# What improves a minibinder against a bacterial DUF559 domain-containing protein?

The target is a DUF559 domain-containing protein from Bacteria.

Target sequence: MKSELERRFLQHLYETGRRLPDQAQPLLPDYPARPDFYYEEARACVFCDGPVHDQPEVRAEDDRVRGDLRDLGYRMIVIRYDQDLEEQTQKYADVFG

Starting binder, 94 residues: KKKKKKKKKTKKDKRKKRMKKYIRYLKYLVLQIEALLIAEEDISEEEFRDEAEEEGEPLIEKPDPKFTEEEKKSFIKELIKMAMKRFKKYKKRR

Predicted complex (target, then binder):
Amino acid sequence: MKSELERRFLQHLYETGRRLPDQAQPLLPDYPARPDFYYEEARACVFCDGPVHDQPEVRAEDDRVRGDLRDLGYRMIVIRYDQDLEEQTQKYADVFG
Amino acid sequence: KKKKKKKKKTKKDKRKKRMKKYIRYLKYLVLQIEALLIAEEDISEEEFRDEAEEEGEPLIEKPDPKFTEEEKKSFIKELIKMAMKRFKKYKKRR
Repeated sequence: MKSELERRFLQHLYETGRRLPDQAQPLLPDYPARPDFYYEEARACVFCDGPVHDQPEVRAEDDRVRGDLRDLGYRMIVIRYDQDLEEQTQKYADVFG
Repeated sequence: KKKKKKKKKTKKDKRKKRMKKYIRYLKYLVLQIEALLIAEEDISEEEFRDEAEEEGEPLIEKPDPKFTEEEKKSFIKELIKMAMKRFKKYKKRR
């Protein structure tokens, strides 16, 4: 489920010694969205996308929201359920450590 | 004629490292709880979807929490410690 991916992601960061997020599920001050995790220094929003995000309606909404966030200067990191956690976190080592 | 204290730097360094490790562990726990509680709320509303519902009665599929009572007590104790320490440093800085 969606909460399972978030839990596994956090556990992975902790166990591998990577940087933990500053907040989980914060409400952003300038946009009505709640990323799964937020890194303040990098201004990075992390979204953990489970299988439901493969549905066309959900994908369209994701594209709109994440596009708006990019326009506001947020960096967007998407962690997918169907990819290896280490590979995904290593890809963004400038944020995750 | 009197002596000073012993060398304290290595002890202070080791205590600081231990504290950093505990703070990192507490941050991890807080993040897990926040993610679990908020995601459970979202999933609960999503899964039960009939949620024009009562706000007074949130319902969860599993009655058993992830944490034991001992773990909750220990967790709360460490959170209080961390909050008090952060507050003291904030007051000194001002």

Everything below about structure and binding is computed from models, and none of it has been tested in the lab.

## 1. L31→W + A39→S

Both swaps are on the binder. L31 sits in helix 1 and packs against target residues L10, P21, Q23 and A24. A39, in the loop after that helix, only grazes target S3. The first swap installs a much larger aromatic side chain, the second a small polar one.

The double variant is a poorer predicted binder, so the starting design stays the best design so far. The model gives no reliable placement for either new side chain. Tryptophan's bulk may be too much for the space leucine filled, but the two swaps can't be separated here.

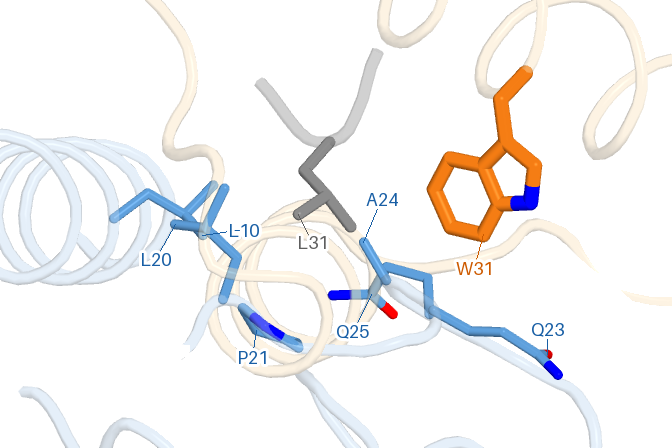
Close-up of L31→W with target residues L10, L20, P21, Q23, A24 and Q25; the old side chain is gray, the new one orange and the target's residues blue. The close-ups each come from a single predicted structure, whose polar contacts are dashed; the discussion ignores those that don't recur across predictions.

## 2. I23→K + L31→T + Q32→L

All three positions are in helix 1. Binder I23 has no lasting contact with the target. L31 has the greasy contacts described above. Q32 packs on target R7 and L10, and its side chain hydrogen-bonds to the backbone of R7.

This trio is predicted to bind more weakly, and the starting design is kept. The modeled complex is too uncertain to read new contacts from. One plausible factor is that threonine, smaller and more polar than leucine, gives less hydrophobic contact at position 31. The result says little about Q32→L by itself.

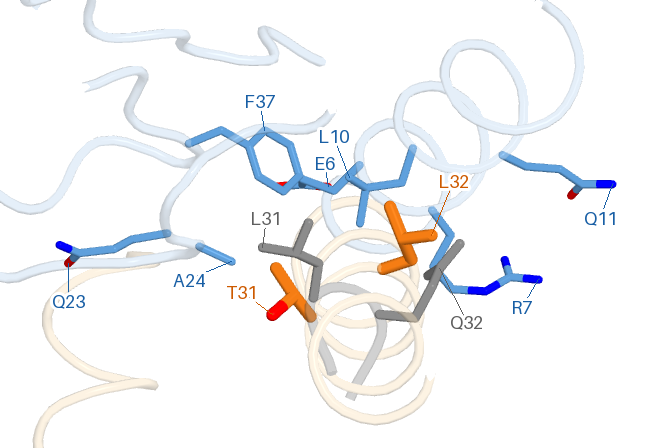
Close-up of Q32→L and L31→T with target residues E6, R7, L10, Q11, Q23, A24 and F37.

## 3. Y28→L + Q32→E + E34→Q

Binder Y28, in the middle of helix 1, lies against target L10, Q11 and Y14. Q32 has its contacts with target R7 and L10, and E34 lightly touches target A24 and Q25. The swaps remove an aromatic ring, add a negative charge and take another away.

Predicted affinity falls, so nothing carries forward. The new side chains have no trustworthy position in the model. Losing the broad tyrosine ring is a reasonable suspect, since leucine covers less surface, but three changes at once leave the blame shared.

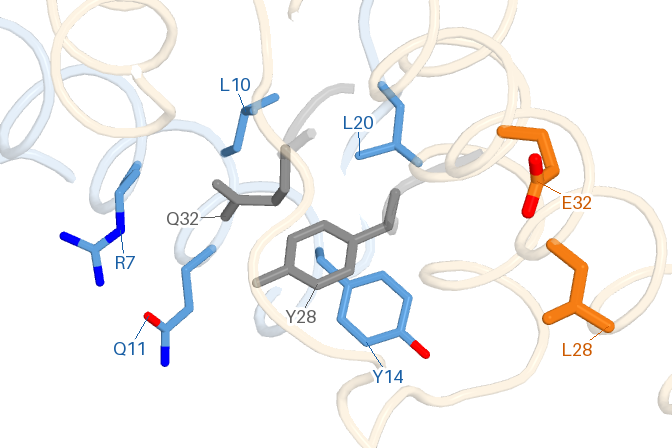
Close-up of Q32→E and Y28→L with target residues R7, L10, Q11, Y14 and L20.

## 4. R24→Q + L31→V + Q32→E

R24 is one of the binder's busiest residues. From helix 1, its side chain hydrogen-bonds to the backbone of target L13, Y14 and R18, and it also packs on Y14, G17 and L20. Here it becomes a shorter, uncharged glutamine. L31 and Q32, with the contacts already described, change alongside it.

The variant is predicted to impair binding, and the starting design still leads. No dependable interface emerges for the new residues. Glutamine has less reach than arginine and fewer groups for hydrogen bonding, so it probably can't replace that whole network. What valine does at 31 stays open.

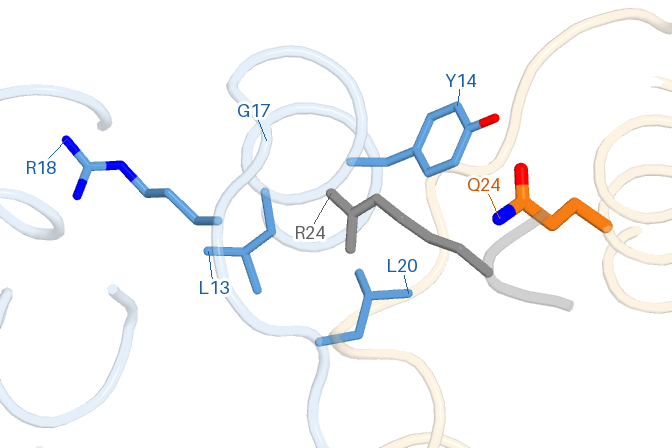
Close-up of R24→Q with target residues L13, Y14, G17, R18 and L20.

## 5. K27→I + L31→V + I38→M

Binder K27, in helix 1, just reaches target L20. L31 is in its original hydrophobic contact, and I38, in the loop after the helix, packs on target Q25. All three replacements are hydrophobic.

This is another poorer predicted binder, and the best design so far is unchanged. The model can't place the altered side chains with confidence, so the contacts don't explain the drop. Valine at 31 has now appeared in two weaker combinations, each time with other swaps that could be responsible.

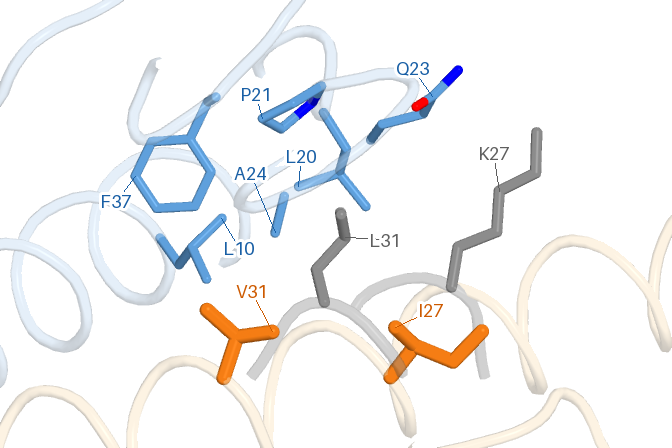
Close-up of L31→V and K27→I with target residues L10, L20, P21, Q23, A24 and F37.

## 6. Q32→L + E55→L

Q32 returns as leucine, this time without a change at 31. In the starting design it packs on target R7 and L10 and hydrogen-bonds to the R7 backbone. E55, in helix 2 of the binder, has no steady contact with the target.

Predicted affinity rises, and both swaps are carried forward. L32 still packs on target R7 and L10, although glutamine's hydrogen bond is gone, as is the contact between binder I38 and target Q25. A likely reason is that leucine suits its hydrophobic neighbor L10 better. L55 still makes no target contact, and its share of the gain is unknown.

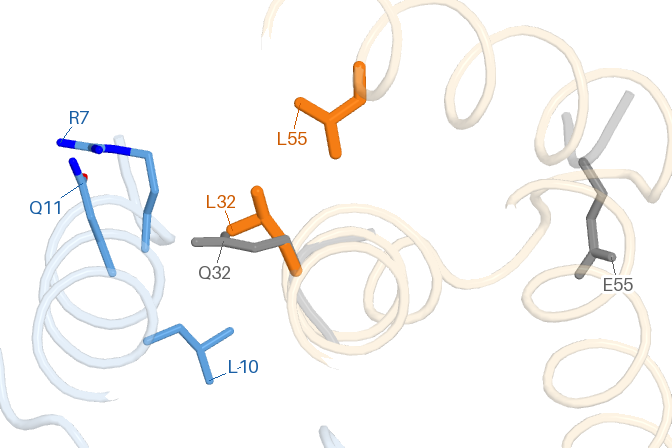
Close-up of Q32→L and E55→L with target residues R7, L10 and Q11.

## 7. L31→V + P65→V

In the updated design, binder L31 packs on target L10, P21 and Q23. P65 is in a loop away from the target. Both become valine, so position 31 stays hydrophobic but gets smaller.

The pair is a better predicted binder and becomes the best design so far. V31 packs on target L10, P21 and F37. Around it, binder K27 forms a salt bridge with target D22, E34 packs on A24, and R86 hydrogen-bonds to the D22 backbone. The smaller side chain may let the helix settle into this richer set of contacts, but P65→V changed too, so the credit is shared.

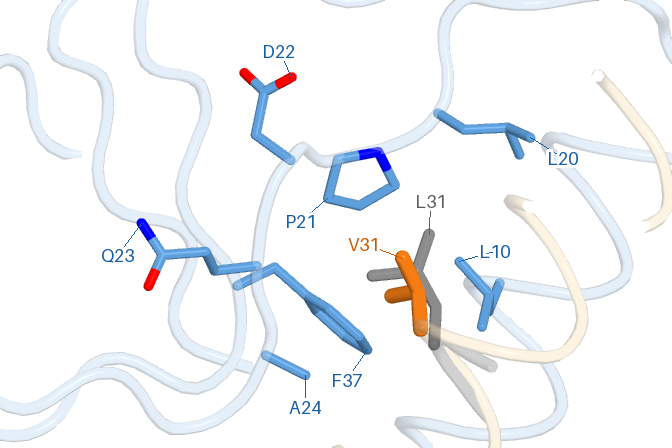
Close-up of L31→V with target residues L10, L20, P21, D22, Q23, A24 and F37.

## 8. L59→I + F75→L

Neither residue has a steady target contact at this stage. L59 is in binder helix 2 and F75 in helix 3. The swaps change the shape of one hydrophobic side chain and replace an aromatic one with a smaller aliphatic one.

The variant is predicted to bind more weakly, and the design from step 7 is retained. The new residues don't touch the target either, but the hydrogen bond between binder Y90 and target R34 disappears. Perhaps the changes disturb how the binder's own helices pack, shifting Y90 indirectly.

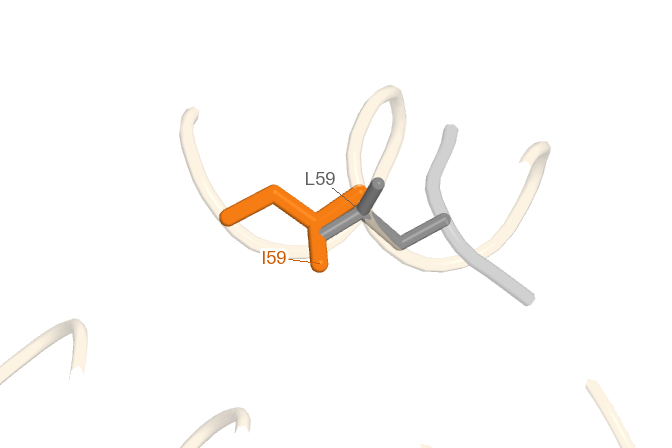
Close-up of L59→I, with no target residue close enough to be drawn.

## 9. Y28→D + V65→A + Y90→E

Y28 again packs on target L10, Q11 and Y14. Y90, in helix 3, hydrogen-bonds to target R34. V65 is the loop residue introduced in step 7, with no steady target contact. Two tyrosines become acids, and the valine shrinks to alanine.

Predicted affinity falls sharply, and the best design so far stands. No believable arrangement is found for the three new residues. Aspartate is small and charged, a poor replacement for a ring resting partly on hydrophobic L10. Glutamate at 90 could in principle pair with positive R34, but that doesn't rescue the combination.

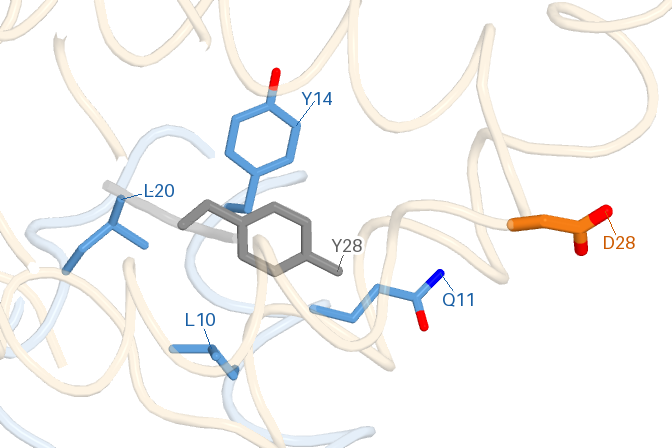
Close-up of Y28→D with target residues L10, Q11, Y14 and L20.

## 10. Y28→L + R93→A

Leucine gets a second trial at 28, where tyrosine touches target L10, Q11 and Y14. The other swap is near the end of helix 3, where binder R93 hydrogen-bonds to the backbone of target L27. Alanine leaves it with almost no side chain.

This is a much poorer predicted binder, and neither swap is kept. L28 still packs on target L10 and Y14 but no longer on Q11, while A93 only brushes L27. Both sites lose something: a smaller surface at 28, and at 93 a side chain that can no longer hydrogen-bond.

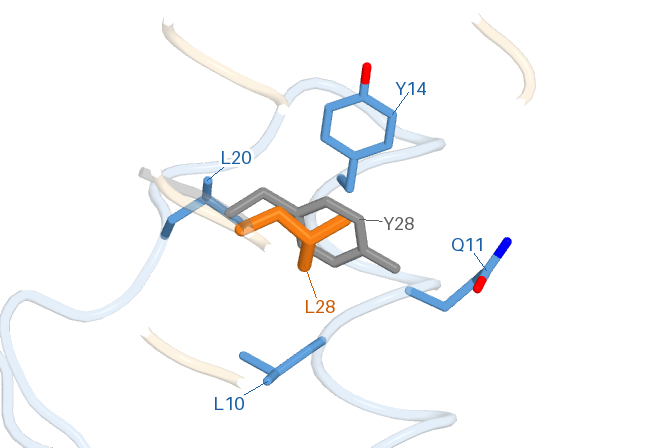
Close-up of Y28→L with target residues L10, Q11, Y14 and L20.

## 11. M19→K + Y25→M + V30→L

All three are in helix 1. Binder Y25 packs on target Y14, while M19 and V30 have no steady target contact. The swaps put a charge at 19, a flexible hydrophobic chain at 25 and a slightly larger one at 30.

The triple variant is predicted to improve binding, and all three swaps carry forward. M25 only skims target Y14, but binder L59, from helix 2, now packs on that same tyrosine. One reading is that the slimmer methionine makes room for L59. K19 and L30 remain without target contacts, so their roles are unclear.

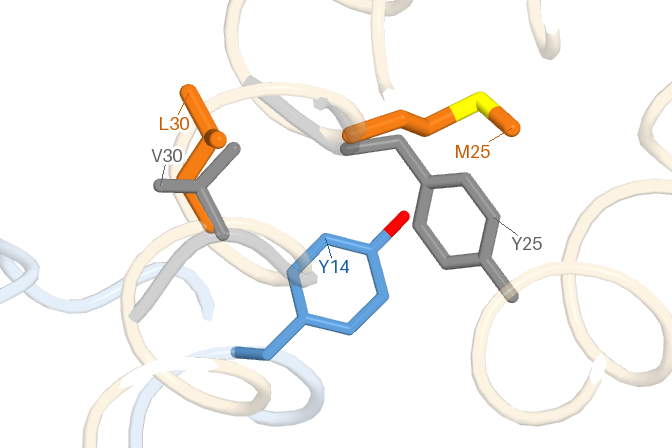
Close-up of Y25→M and V30→L with target residue Y14.

## 12. K21→D + L26→K

Neither K21 nor L26, both in helix 1, has a steady contact with the target. The first swap reverses a charge, and the second turns a hydrophobic residue into a charged one.

Predicted binding weakens greatly, so the step 11 design remains in place. D21 and K26 don't touch the target, yet the interface shifts. Binder E34 loses A24, A35 loses F37 and Y90 loses R34. A contact from I38 to Q25 and a salt bridge from K62 to E15 appear instead, without making up the difference. If L26 helps hold the binder's helices together, a charge there would be costly, though the target contacts can't confirm it.

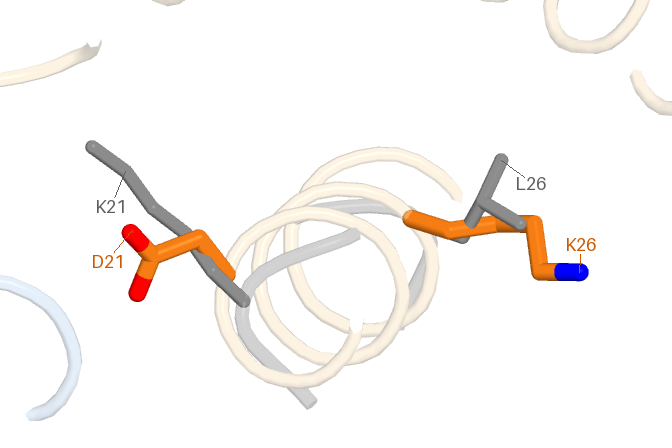
Close-up of K21→D and L26→K, with no target residue close enough to be drawn.

## 13. K27→W + Y28→V + K62→H

By now binder K27 does more than in the starting design. It packs on target L20, hydrogen-bonds to that residue's backbone and forms a salt bridge with D22. Y28 keeps its three contacts, and K62, in a loop, has none that last.

The variant is a far poorer predicted binder and is dropped. The model offers no secure view of the new interface. Tryptophan has no positive charge to pair with target D22, and valine is much smaller than tyrosine, so both contact sites plausibly suffer.

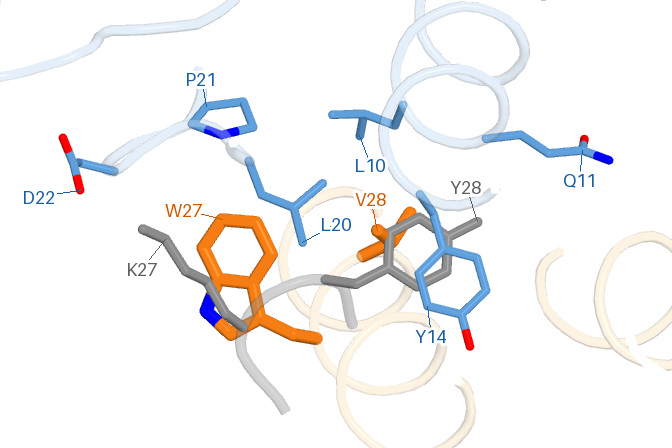
Close-up of Y28→V and K27→W with target residues L10, Q11, Y14, L20, P21 and D22.

## 14. L36→E + L59→I

Binder L36, toward the end of helix 1, only lightly touches target R7. L59, in helix 2, has packed on target Y14 since step 11. One swap adds a negative charge, and the other keeps the side chain hydrophobic but changes its shape.

Predicted affinity drops by a large margin, and the best design so far holds. There is no clear pose to show where E36 or I59 ends up. The acid might have been expected to suit positive R7, but any such benefit doesn't carry the pair.

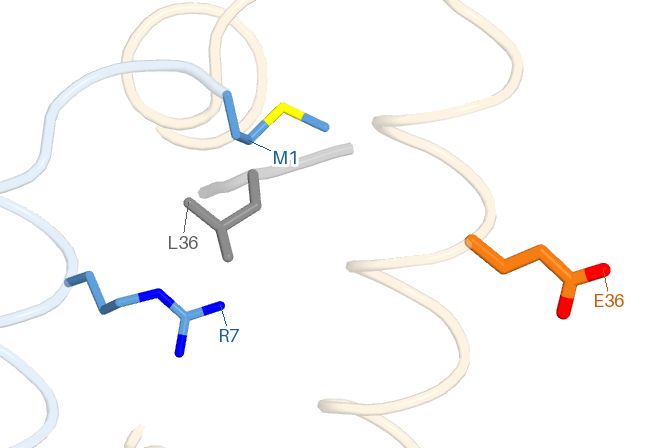
Close-up of L36→E with target residues M1 and R7.

## 15. E34→Q + L36→E + A39→P

Binder E34 packs on target A24, and its side chain hydrogen-bonds to the A24 backbone. L36 barely meets R7, and A39 barely meets Q25. Glutamine keeps a similar size at 34 without the charge, while proline stiffens the loop.

This trio is predicted to bind much more weakly and goes no further. Q34 keeps both of E34's contacts. E36 now grazes target Q25, P39 touches nothing steadily, and binder L37 gains contacts with S3, E6 and R7. Meanwhile A35 loses F37 and Y90 loses R34. With Q34's contacts intact, the damage may come more from the other two swaps.

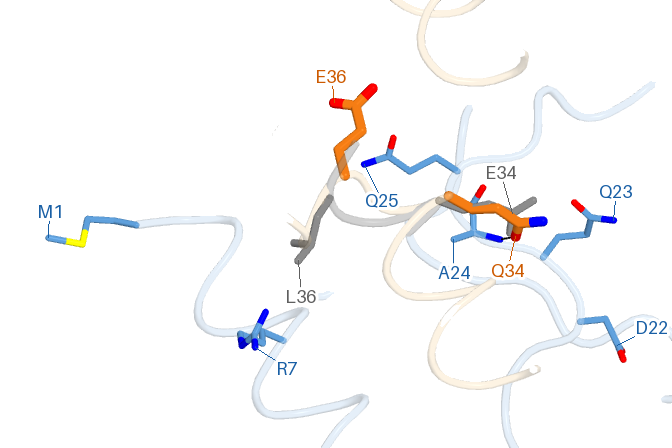
Close-up of E34→Q and L36→E with target residues M1, R7, D22, Q23, A24 and Q25.

## 16. E34→Q + K72→L

The same glutamine swap comes with a different partner. E34 has its packing and hydrogen bond at target A24. K72, in helix 3, has no steady target contact and becomes hydrophobic.

The pair is a poorer predicted binder, though the loss is less severe than in step 15. Q34 keeps the A24 contacts and even adds a hydrogen bond to target Q23. However, binder L59 no longer packs on Y14. The local contacts at 34 don't account for the decline, and the best design so far is unchanged.

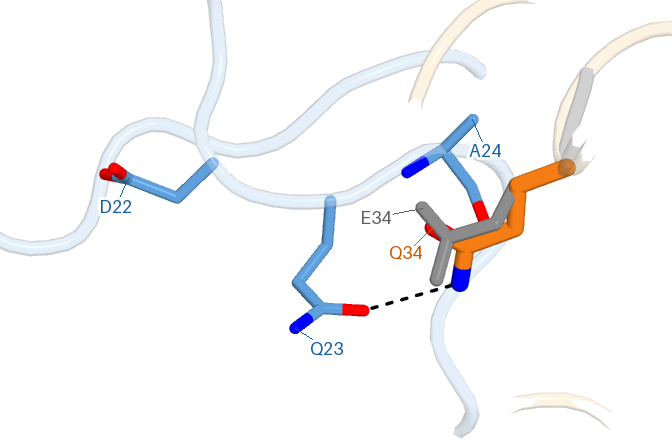
Close-up of E34→Q with target residues D22, Q23 and A24.

## 17. K2→F + L30→R + E34→Q

K2, near the start of helix 1, and L30, the leucine gained in step 11, both lack steady target contacts. E34 is again paired with target A24. The swaps add an aromatic residue at 2, a positive charge at 30 and an uncharged amide at 34.

Predicted binding is greatly impaired, and all three swaps are discarded. R30 does hydrogen-bond to the backbone of target D22, Q34 keeps its A24 contacts, and I38 picks up Q25. Against that, A35 loses F37 and Y90 loses R34. New local bonds evidently don't guarantee a better modeled interface.

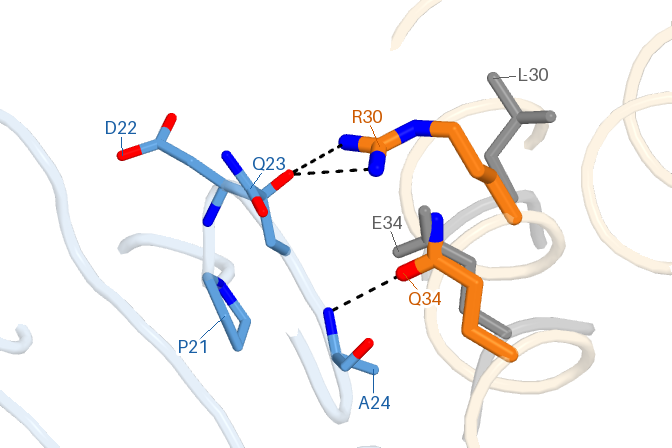
Close-up of E34→Q and L30→R with target residues P21, D22, Q23 and A24.

## 18. Y28→H + E40→T

Histidine is the fourth replacement tried for Y28, which still packs on target L10, Q11 and Y14. It keeps an aromatic ring, but a smaller and more polar one. E40, in the loop after helix 1, has no steady target contact.

The result is a far poorer predicted binder, leaving the step 11 design in front. Neither new side chain can be placed reliably. Histidine probably offers less hydrophobic surface to L10 than tyrosine does, though E40→T can't be ruled out as a contributor.

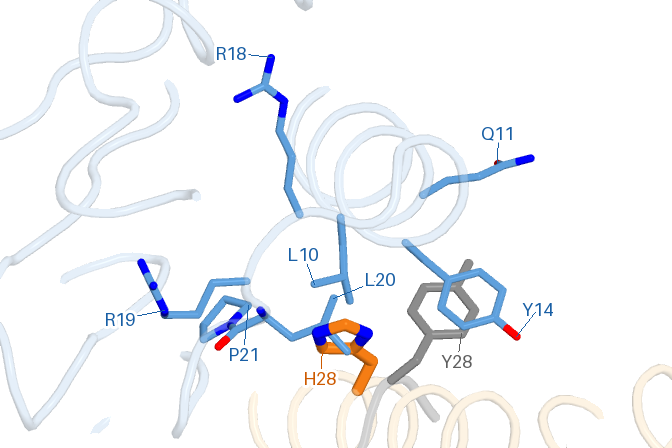
Close-up of Y28→H with target residues L10, Q11, Y14, R18, R19, L20 and P21.

## 19. L59→I + Y90→L

Both positions touch the target in the best design so far. L59 packs on target Y14, while Y90 packs on R34 and hydrogen-bonds to it. Each becomes an aliphatic residue.

Predicted affinity falls steeply, and neither swap is adopted. The model has no firm placement for I59 or L90. Leucine can't make a side-chain hydrogen bond, so the link from position 90 to target R34 must go, a likely part of the loss.

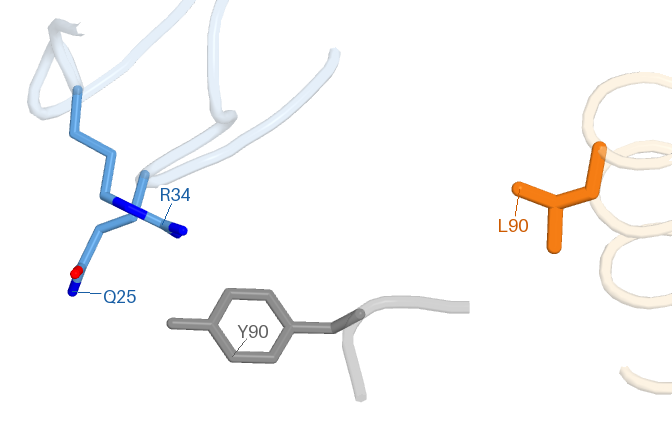
Close-up of Y90→L with target residues Q25 and R34.

The overall best is therefore the step 11 design, which carries M19→K, Y25→M, V30→L, L31→V, Q32→L, E55→L and P65→V. It is predicted to bind far more tightly than the starting design.

Final binder: KKKKKKKKKTKKDKRKKRKKKYIRMLKYLLVLIEALLIAEEDISEEEFRDEAEELGEPLIEKPDVKFTEEEKKSFIKELIKMAMKRFKKYKKRR

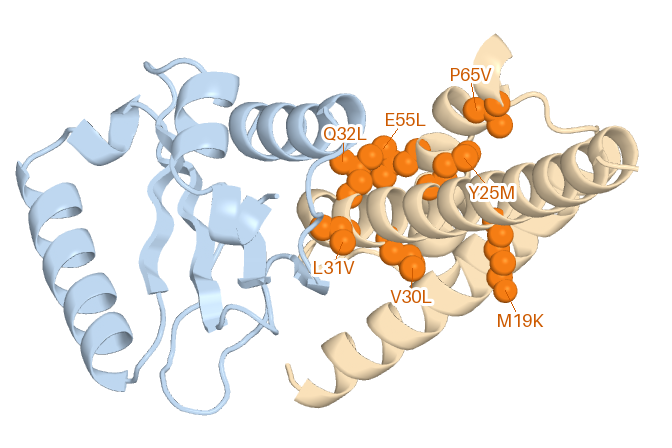
The whole final complex, with the target in pale blue, the binder in pale orange and the side chains that differ from the start as orange spheres.

## What this target wants from a binder

The predictions favor a binder whose helix 1 carries most of the interface, with support from helices 2 and 3. At position 28 they favor tyrosine against target L10, Q11 and Y14: leucine, aspartate, valine and histidine all appear in weaker variants, though always with other swaps. Positions 31 and 32 seem to want modest hydrophobic side chains near L10. Valine and leucine are in the final design, but both also appear in weaker combinations, so context matters.

Positive charge looks useful at 24, for the backbone of L13, Y14 and R18, and at 27, beside D22. Position 34 works with glutamate at A24. Glutamine keeps those contacts, yet every variant containing it scores as a weaker predicted binder, for reasons the contacts don't settle. Leucine at 59 and tyrosine at 90, which meet Y14 and R34, also look worth keeping.

The patterns to avoid are shrinking or charging position 28, removing the hydrogen-bonding side chain at 90, and placing charges at hydrophobic helix positions such as 26 and 36, even where they barely touch the target. Each of these warnings rests on combined swaps, so single-swap tests would be the natural way to firm them up.